# Designing a nanobody against a small-residue helix and its neighbouring strand

The target is a DUF4936 family protein from Betaproteobacteria, or possibly one domain of it. The site poses a chemical problem: much of it is a helix face of very small residues, Gly27, Ala31, Ala32, Cys34 and Ala35, which offers little to grip. Beside it runs a strand from Leu40 to Leu44, with greasy side chains and backbone polar groups. Charge is sparse, with Arg28, Glu43 and Asp64 among the few charged residues. A binder must fill shallow spaces closely and satisfy exposed backbone.

Target sequence: MHPGRRRLFIYYRVDAARAQDALVEVGRMQAALCAHHAGLLAELLRRPGSTDSEVTVMETYMLDAPYGIDERLQAEIEDAAAQALAGWLCGARHVEVFEPCA

The binder is a nanobody, numbered here sequentially along its chain.

Starting binder sequence: QVQLVESGGGLVQAGGSLRLSCVVSGSISSIHLMGWYRQAPGKQRELVAAIMSQGFEVYVDSVKGRFTISKDNAKKTVYLQMNSLKPEDTADYFCNLKALGDTILNVWGQGTQVTVSS

Backbone model:
């Protein structure tokens, strides 16, 4: 059985000086989401090598369900993110949907 | 086959401590999340604590500051250190493992009983 098709790739920037604190909050958010949703997997990534004033962060999500992450779960993720990231973002949070090629 | 074996439960007086262990047996290439859940009589199973492969931890509010989840990757074991135990912590405690591979694995242990006397 494979992960479902709709996967979320979500990226944004945070102030480099405070990035570690932001990543802790997002990581806790992801742990909570995964613990409460059977079949939900998440990962937290950052763009390597950056030395500027901002760190680019990426959250990934996939779900073991026929269509992957549906709009209801996506909304729940975004609601949790609004709480976890209040005051941390530099600019917009970009939400993109992808699916496996094979 | 992947199996989870819990141990460390038992009877303890309020204020006491227990340490639960969950050993992963079998071949598994990537563990994503391990956690402890509990189910008290007449209640639904609830999350207690979980730890992601990246190290992020989550706890239910009622156990924050009293319980600590940890892992030992070499022993393929996750632990729940339970301090300052209360009668309301009485439940069956279940280990859960989620892993990503060719398929998503979601494995449960058989449970270990924790009874906290007043």
């Amino acid at each position: 059985m494979h992960p479902g098709r709709r996967r979320l790739f979500i990226y944004y920037r945070v102030d480099a000086a405070r990035a570690q604190d932001a990543l802790v909050e997002v990581g806790r958010m992801q742990a909570a989401l995964c613990a409460h949703h059977a079949g939900l997997l998440a990962e937290l990534l950052r763009r390597p090598g950056s030395t500027d004033s901002e760190v680019t962060v990426m959250e990934t999500y996939m779900l073991d369900a026929p269509y992957g992450i549906d709009e209801r779960l996506q909304a729940e993720i975004e609601d949790a993110a609004a709480q976890a990231l209040a005051g941390w973002l530099c600019g917009a949070r970009h939400v993109e949907v992808f699916e496996p090629c094979a | 086959q992947v199996q989870l074996v819990e141990s460390g439960g038992g009877l303890v007086q309020a204020g006491g401590s227990l340490r639960l262990s969950c050993v992963v047996s079998g071949s598994i290439s990537s563990i994503h999340l391990m956690g402890w859940y509990r189910q008290a009589p007449g209640k639904q199973r609830e999350l207690v604590a979980a730890i992601m492969s990246q190290g992020f931890e989550v706890y239910v509010d009622s156990v924050k500051g009293r319980f600590t989840i940890s892992k030992d990757n070499a022993k393929k074991t996750v632990y729940l250190q339970m301090n300052s135990l209360k009668p309301e912590d009485t439940a069956d405690y279940f280990c859960n493992l989620k892993a990503l591979g060719d398929t998503i694995l979601n494995v449960w242990g058989q449970g270990t009983q924790v009874t906290v006397s007043s």

In the starting model, binder Phe56 packs on target Gly27 and Leu44, Met52 covers Gln30, Ala31 and Ala42, and the side chains of His32, Tyr37, Gln54 and Lys98 hydrogen-bond to target backbone. Nothing here is measured: the structures and the verdicts on binding alike are computed from models of the complex. Each step starts from the running best, the strongest predicted design so far.

## Step 1: phenylalanine 56 to tyrosine, glutamate 57 to tyrosine, valine 58 to proline

For this CDR2 variant, the predicted binding affinity declines sharply, and the starting design remains the running best. Before the mutations, Phe56 packs on target Gly27 and Leu44, Val58 on Ala31 and Ala32, and Glu57 only grazes the helix. The variant's modelled placement is too uncertain to read new contacts. Proline's rigidity may disturb the loop, but the three mutations cannot be separated.

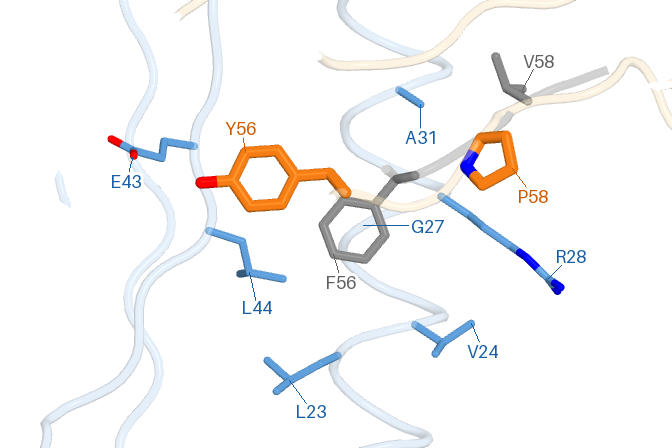
Phenylalanine 56 to tyrosine and valine 58 to proline, old side chains gray and new ones orange, near target Gly27, Ala31 and Leu44 in blue, with the variant laid onto the earlier pose. Only one of the repeated predictions is pictured each time, with dashes for its possible hydrogen bonds; only those that persist from model to model count as bonds in the text.

## Step 2: threonine 103 to arginine, isoleucine 104 to valine

For this CDR3 variant, the interface with the target is predicted to bind far better, and it becomes the running best. Thr103 had no steady target contact; Arg103 packs on target Asp64 and forms a salt bridge with it. Val104 keeps Ile104's contacts with Leu41 and Asp64, adds Gly39, and hydrogen-bonds to Asp64 through its own backbone. Opposite charges plausibly help, though the pair of mutations shares the credit.

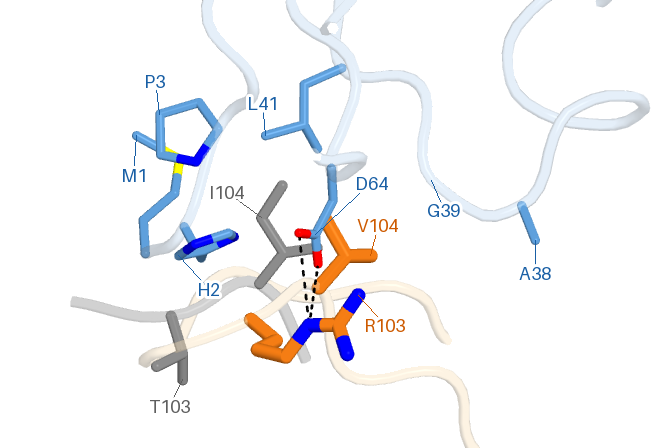
Isoleucine 104 to valine and threonine 103 to arginine, with target Gly39, Leu41 and Asp64.

## Step 3: valine 58 to alanine, leucine 100 to lysine, aspartate 102 to serine

Carrying these mutations, the binder is predicted to attach to the target more firmly, and the design is carried forward. Ala58 still packs on target Ala31 and Ala32, and Lys100 still lies against Leu41. Ser102 gives up a backbone-to-backbone hydrogen bond that Asp102 made with target Met1 and His2. Framework Leu47 now also reaches His36. A smaller residue at 58 may suit the alanine surface, but the contacts do not settle which mutation helps.

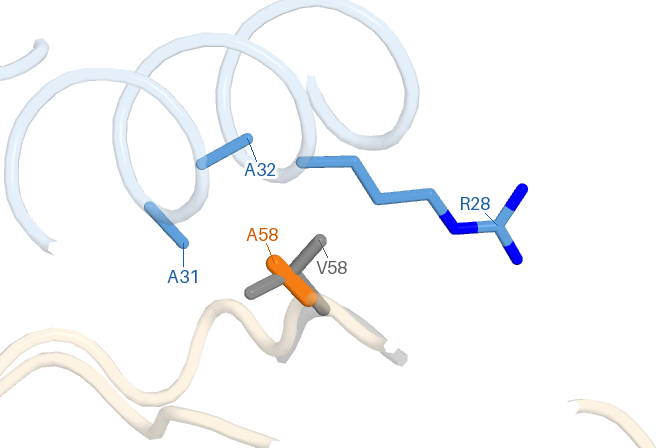
Valine 58 to alanine, beside target Arg28, Ala31 and Ala32.

## Step 4: lysine 98 to leucine, valine 104 to tyrosine

Owing to these CDR3 mutations, the complex is predicted to weaken greatly, so the running best stays. Lys98 packed on target Ala38; Leu98 packs on Gly39, Leu40 and Leu41 instead. Tyr104 reaches Met62 while holding Leu41 and Asp64, but loses Gly39 and the backbone hydrogen bond to Asp64. Arg103 also stops packing on Asp64. Tyrosine's bulk probably crowds a place that valine fills neatly, though leucine 98 may share the blame.

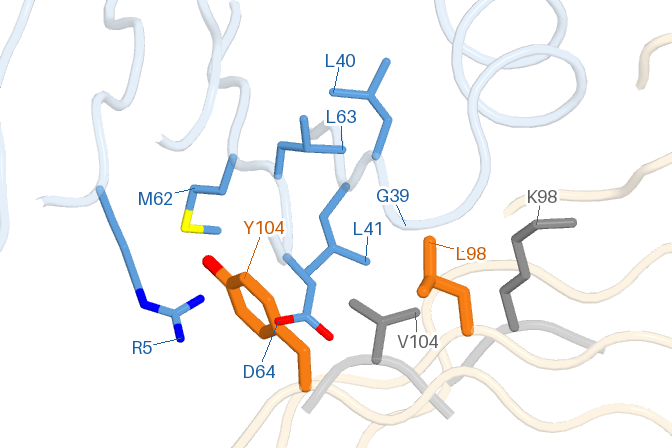
Valine 104 to tyrosine and lysine 98 to leucine, near target Gly39, Leu40, Leu41, Met62 and Asp64.

## Step 5: methionine 52 to tryptophan, glutamate 57 to valine

Once this CDR2 variant is considered, binding is expected to decrease relative to the running best, which is kept. Met52 covers target Gln30, Ala31 and Ala42; Trp52 packs on Gly27 and Ala31. Residue 57 is peripheral either way, moving from light contact with Arg28 and Ala31 to light contact with Val24. The whole pose shifts, and Leu33 loses Cys34. Tryptophan's size is a likely cause of the shift.

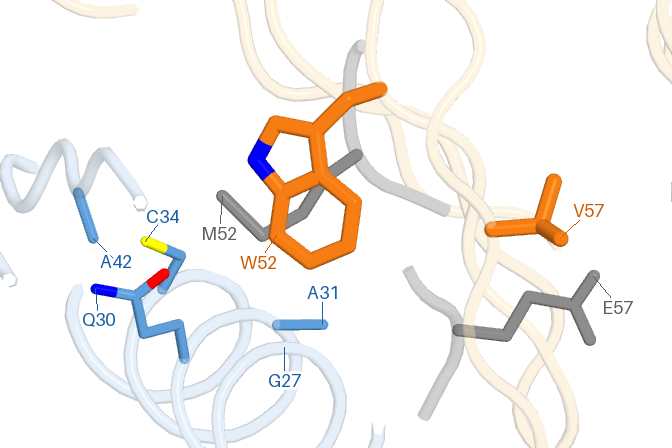
Methionine 52 to tryptophan and glutamate 57 to valine, near target Gly27, Gln30, Ala31 and Ala42.

## Step 6: histidine 32 to tyrosine, methionine 52 to serine, alanine 58 to valine

Next to the running best, this variant is predicted to bind the target worse, and it is set aside. Tyr32 keeps the side-chain hydrogen bond to the backbone of target Ala42 but loses His32's packing on Cys34 and Leu41. Ser52 only grazes Ala31, where Met52 had broad contact. Val58 packs on Ala32, Ala35 and His36 in a shifted pose, and Gln54 loses its hydrogen bond to Leu44. Serine is probably too short to replace methionine's packing, although three mutations act together.

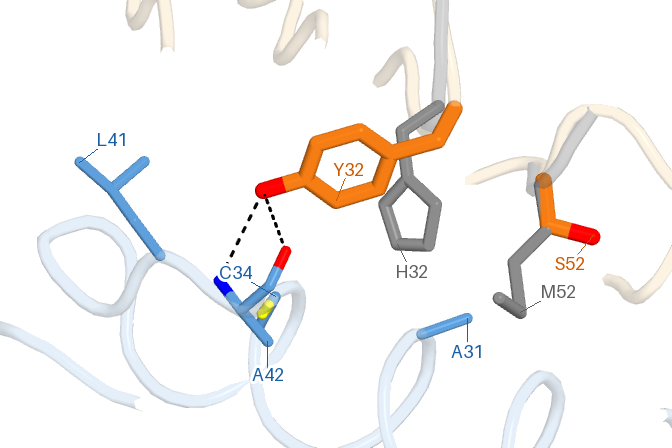
Histidine 32 to tyrosine and methionine 52 to serine, near target Ala31, Cys34, Leu41 and Ala42, with the old binder laid onto the new pose.

## Step 7: glutamine 54 to glutamate, phenylalanine 56 to tryptophan, arginine 103 to tyrosine

For this variant, the predicted binding affinity declines sharply, leaving the running best in place. Gln54's side chain hydrogen-bonds to the backbone of target Leu44; Glu54 has no steady contact. Trp56 packs more widely than phenylalanine, on Leu23, Val24, Gly27 and Leu44. Tyr103 merely brushes Asp64, without the salt bridge. The lost hydrogen bond at 54 is a plausible factor, and the wider packing at 56 evidently does not compensate in the prediction.

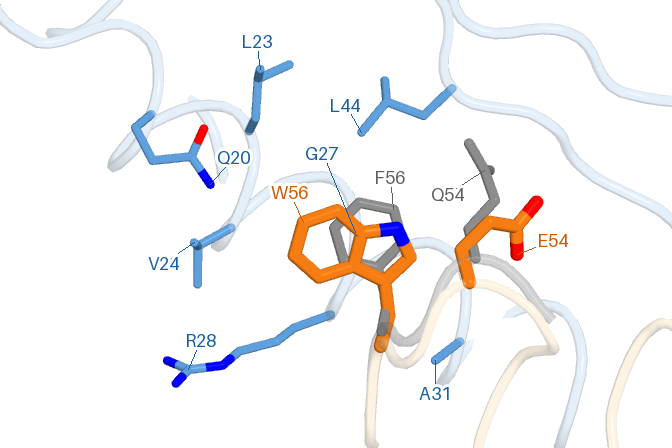
Phenylalanine 56 to tryptophan and glutamine 54 to glutamate, near target Leu23, Val24, Gly27 and Leu44.

## Step 8: leucine 33 to aspartate, phenylalanine 56 to tryptophan, arginine 103 to tryptophan

For this variant, the interface is predicted to bind far worse, and the running best is unchanged. In that design, Leu33 in CDR1 packs on target Cys34 and Ala35, Phe56 on Gly27 and Leu44, and Arg103 pairs with Asp64. The model does not place the variant reliably, so its contacts cannot be compared. Putting a negative charge where leucine met nonpolar surface is likely costly, but the mutations are not tested apart.

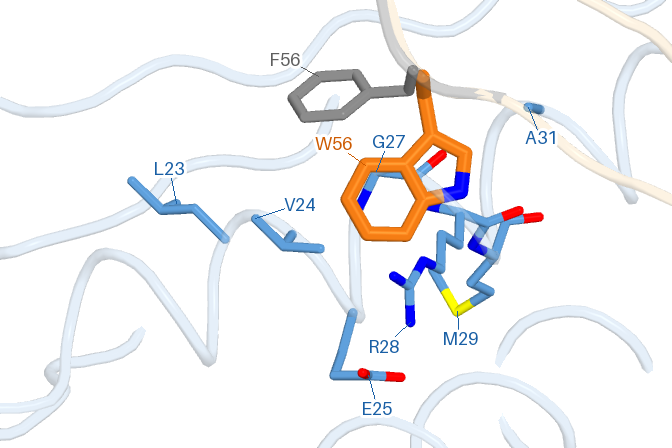
Phenylalanine 56 to tryptophan, near target Leu23, Val24 and Gly27, with the variant laid onto the earlier pose.

## Step 9: alanine 58 to valine, lysine 100 to arginine, valine 104 to isoleucine

Carrying these mutations, the binder is predicted to attach less firmly, so none is kept. Val58 touches the same target alanines, Ala31 and Ala32, as before. Arg100 packs on Leu41 and Met62 but sits close to target Arg7, a residue of like charge. Ile104 loses Gly39 and the backbone hydrogen bond to Asp64, and Arg103 no longer packs on Asp64. Repulsion between the two arginines may contribute.

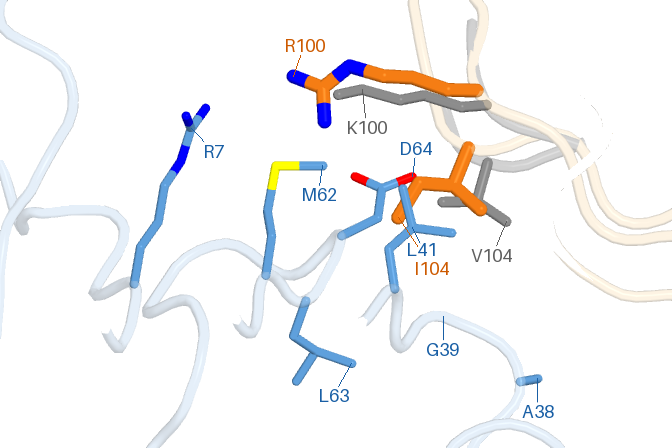
Valine 104 to isoleucine and lysine 100 to arginine, near target Arg7, Gly39, Leu41, Met62 and Asp64.

## Step 10: phenylalanine 56 to leucine, valine 104 to isoleucine

Owing to this pair, the complex is predicted to weaken greatly, and the running best stands. There, Phe56 packs on target Gly27 and Leu44, while Val104 meets Gly39, Leu41 and Asp64. The variant's pose is too uncertain to show what replaces these contacts. Both mutations stay greasy, so lost hydrophobicity is a poor explanation; a mismatch of size or shape is more plausible.

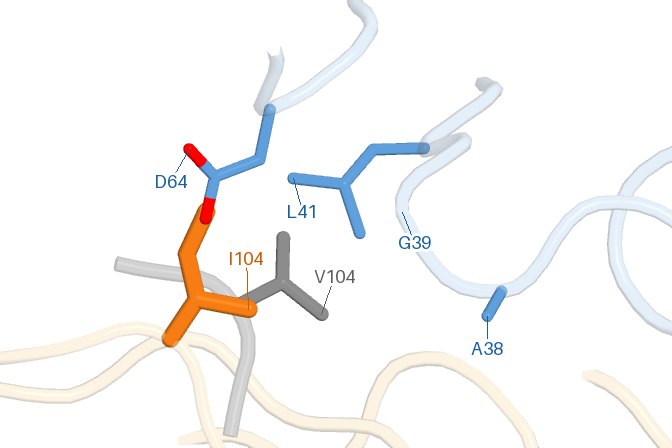
Valine 104 to isoleucine, near target Gly39, Leu41 and Asp64, with the variant laid onto the earlier pose.

## Step 11: phenylalanine 56 to methionine, arginine 103 to glycine, asparagine 106 to lysine

Once this variant is considered, binding is expected to decrease greatly relative to the running best, which remains. Met56 keeps target Gly27 but loses Leu44. Gly103 has no side chain to pair with Asp64. Lys106 packs on Ala38, which Asn106 only grazed, and Lys98 gains side-chain hydrogen bonds to the backbone of Cys34, His37 and Leu40. Those gains do not rescue the prediction; losing the aromatic ring at 56 is one possible reason.

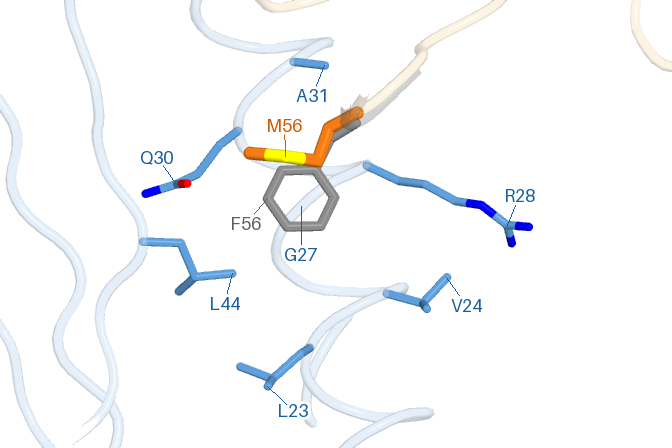
Phenylalanine 56 to methionine, near target Gly27, Ala31 and Leu44.

## Step 12: lysine 100 to proline, arginine 103 to threonine

Next to the running best, this variant is predicted to bind the target about equally well; without a gain, it is not carried forward. Pro100 keeps only faint contact with target Leu41. Thr103 hardly reaches Asp64 and cannot form Arg103's salt bridge. The contacts alone would suggest a loss. Perhaps this edge of the interface is tolerant, or one mutation offsets the other.

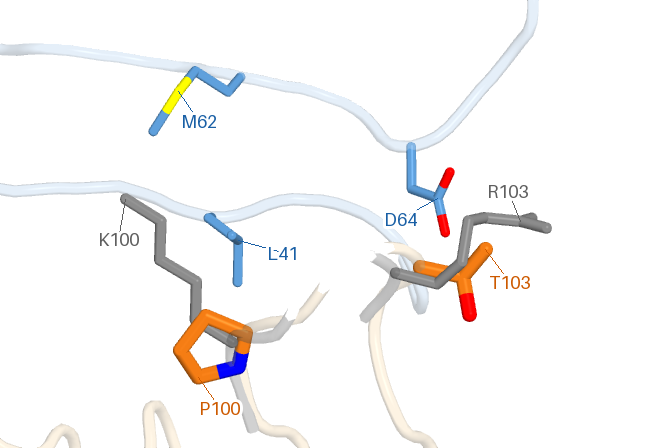
Arginine 103 to threonine and lysine 100 to proline, near target Leu41, Met62 and Asp64.

## Step 13: alanine 50 to valine, glutamine 54 to proline, asparagine 106 to isoleucine

For this variant, the predicted binding affinity declines sharply, and the running best is retained. Val50 packs on target Ala31 and Ala35, where Ala50 had only light contact with Ala35. Pro54 loses the hydrogen bond to the backbone of Leu44, and residue 106 still just skims Ala38. Lys98 gains hydrogen bonds to the backbone of Cys34, His37 and Ala38. Proline's nonpolar side chain cannot replace glutamine's hydrogen bond, a likely part of the loss.

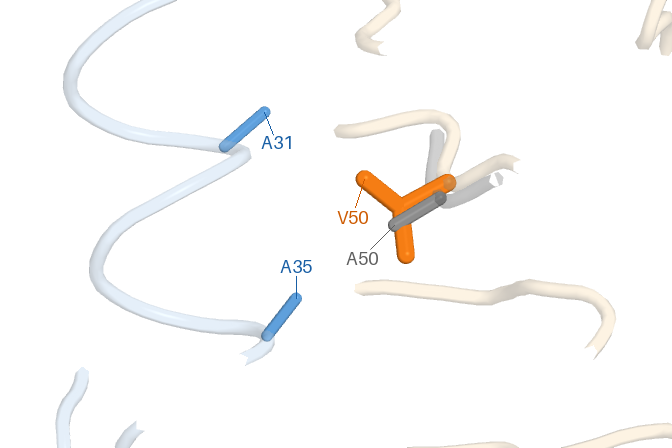
Alanine 50 to valine, beside target Ala31 and Ala35.

## Step 14: glutamine 54 to lysine, alanine 58 to valine, lysine 100 to alanine

For this variant, the interface is predicted to bind far worse, so the running best does not change. It relies on Gln54 bonding to the backbone of target Leu44, Ala58 resting on Ala31 and Ala32, and Lys100 against Leu41. The new placement is not dependable enough to compare contacts. Exchanging neutral glutamine for a charged lysine may cost the hydrogen bond to Leu44, but that cannot be confirmed here.

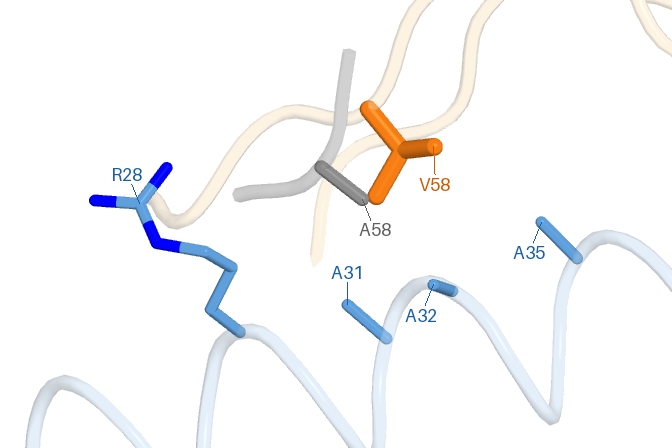
Alanine 58 to valine, near target Arg28, Ala31, Ala32 and Ala35.

## Step 15: alanine 50 to glutamine, methionine 52 to asparagine

Carrying these mutations, the binder is predicted to attach much less firmly, and the running best is kept. Gln50 gains a side-chain hydrogen bond to the backbone of target Ala35. Asn52, however, has no steady contact where Met52 covered Gln30, Ala31 and Ala42. The pose shifts, and His32 and Tyr37 lose their hydrogen bonds to Ala42 and Ala35. Short, polar asparagine is probably a poor substitute for methionine on this greasy patch.

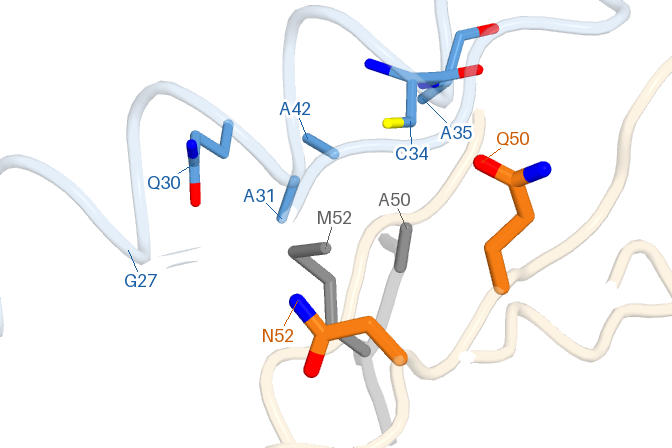
Methionine 52 to asparagine and alanine 50 to glutamine, near target Gln30, Ala31, Ala35 and Ala42.

## Step 16: histidine 32 to phenylalanine, leucine 33 to phenylalanine, glutamate 57 to aspartate

Owing to these mutations, the complex is predicted to weaken, and they are dropped. Phe32 packs on target Leu40 and Leu41 but loses His32's hydrogen bond to the backbone of Ala42. Phe33 holds the same neighbours as leucine, Cys34 and Ala35. Asp57 remains peripheral, near Arg28 and Ala31. Phenylalanine's side chain cannot hydrogen-bond as histidine's does, which may explain part of the loss.

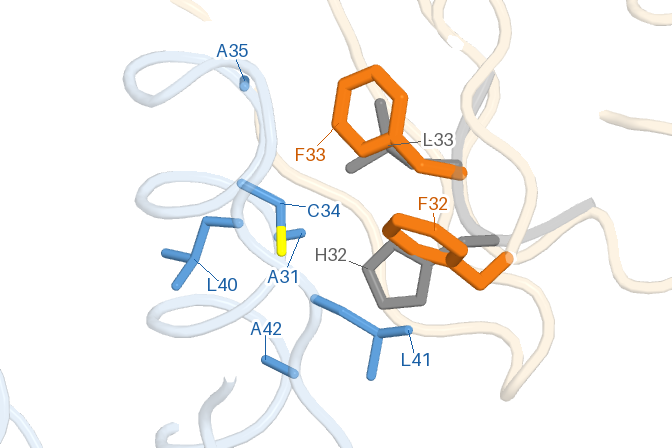
Histidine 32 to phenylalanine and leucine 33 to phenylalanine, near target Cys34, Ala35, Leu41 and Ala42.

## Step 17: leucine 33 to tryptophan, arginine 103 to asparagine

Once this variant is considered, binding is expected to decrease greatly relative to the running best, which stays. Trp33 still packs on target Cys34 and Ala35, but the pose shifts. Asn103 leaves Asp64 and instead packs on and hydrogen-bonds to target Arg5. His32 swaps its bond to the backbone of Ala42 for one to Glu43, and Tyr37 loses Ala35. Tryptophan's bulk may drive the shift, though asparagine could contribute.

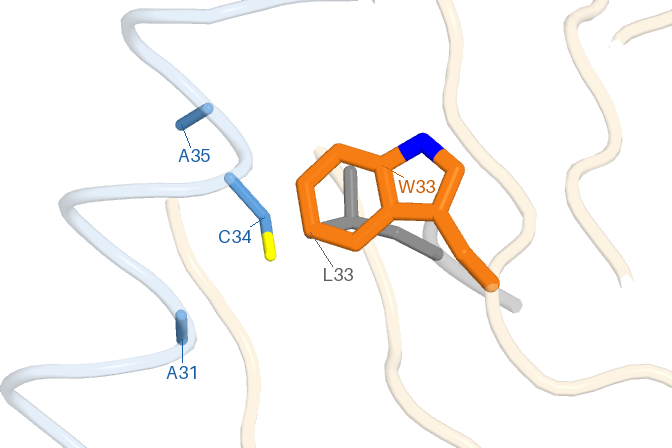
Leucine 33 to tryptophan, near target Ala31, Cys34 and Ala35.

## Step 18: isoleucine 28 to valine, lysine 100 to alanine, leucine 105 to isoleucine

Next to the running best, this variant is predicted to bind the target better, and it becomes the running best. Residues 28 in CDR1 and 105 in CDR3 have no steady target contact before or after. Ala100 still packs on target Leu41. Lys98 gains side-chain hydrogen bonds to the backbone of Cys34, His37 and Leu40. That network may help, but similar gains accompanied losses in steps 11 and 13, so the cause stays open.

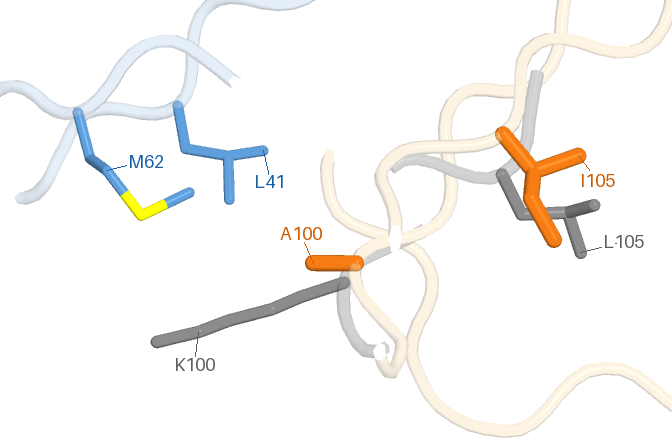
Lysine 100 to alanine and leucine 105 to isoleucine, near target Leu41 and Met62.

## Step 19: leucine 33 to phenylalanine, valine 104 to leucine

For this variant, the predicted binding affinity declines sharply, and the design from step 18 remains the running best. Phe33 again packs on target Cys34 and Ala35. Leu104 keeps Leu41 and Asp64 but loses Gly39 and the backbone hydrogen bond to Asp64. His32 loses its bond to Ala42, and Lys98 its bond to Leu40. Leucine's larger side chain may fit less well than valine's, though the change at 33 may also matter.

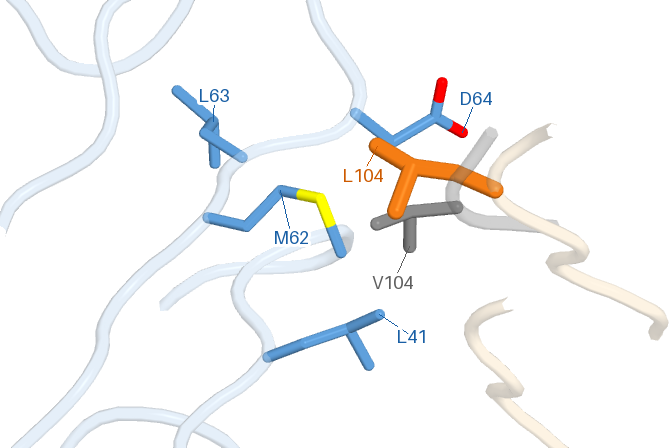
Valine 104 to leucine, near target Leu41, Met62 and Asp64, with the old binder laid onto the new pose.

## The overall best design

The best predicted design is the one from step 18. It combines the mutations of steps 2, 3 and 18, with alanine as the final residue at 100, and is predicted to bind far better than the start.

Final binder sequence: QVQLVESGGGLVQAGGSLRLSCVVSGSVSSIHLMGWYRQAPGKQRELVAAIMSQGFEAYVDSVKGRFTISKDNAKKTVYLQMNSLKPEDTADYFCNLKAAGSRVINVWGQGTQVTVSS

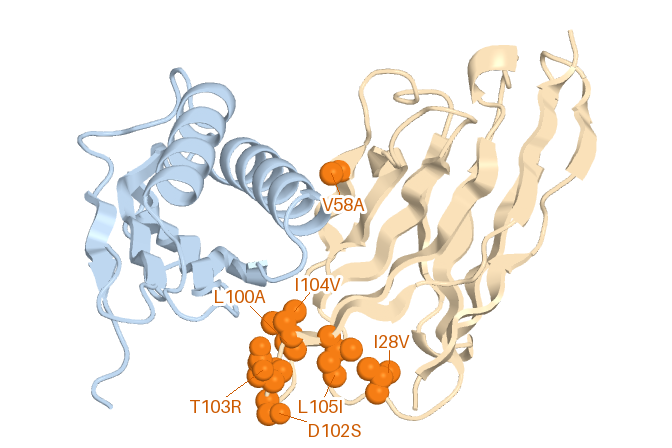
The whole final complex, target pale blue and binder pale orange, with side chains that differ from the start as orange spheres.

## What this target wants from a binder

The predictions favor close-fitting, mostly nonpolar side chains over the helix, joined to polar ones that reach exposed backbone. In CDR2, they favor phenylalanine at 56 against target Gly27 and Leu44, methionine at 52 over Gln30, Ala31 and Ala42, and small alanine at 58 on Ala31 and Ala32. In CDR1, leucine at 33 suits Cys34 and Ala35; the larger aromatics and aspartate appear only in weaker variants.

The polar positions are histidine 32 for the backbone of Ala42, glutamine 54 for Leu44 and lysine 98 for the loop after the helix. Every replacement tried at these positions belongs to a variant predicted to be worse. In CDR3, valine at 104 is favored near Gly39, Leu41 and Asp64, and isoleucine, leucine and tyrosine all coincide with losses.

Arginine 103 offers charge pairing with Asp64 and arrived with a large predicted gain, yet threonine there, alongside proline 100, held level, so the salt bridge may not be essential. Position 100 seems tolerant, though arginine risks repulsion from target Arg7.

What to avoid is extra bulk on the small-residue surface, charge at position 33, and trading a backbone hydrogen bond for wider packing. These lessons remain provisional, because every step changed more than one residue and no mutation was tested alone.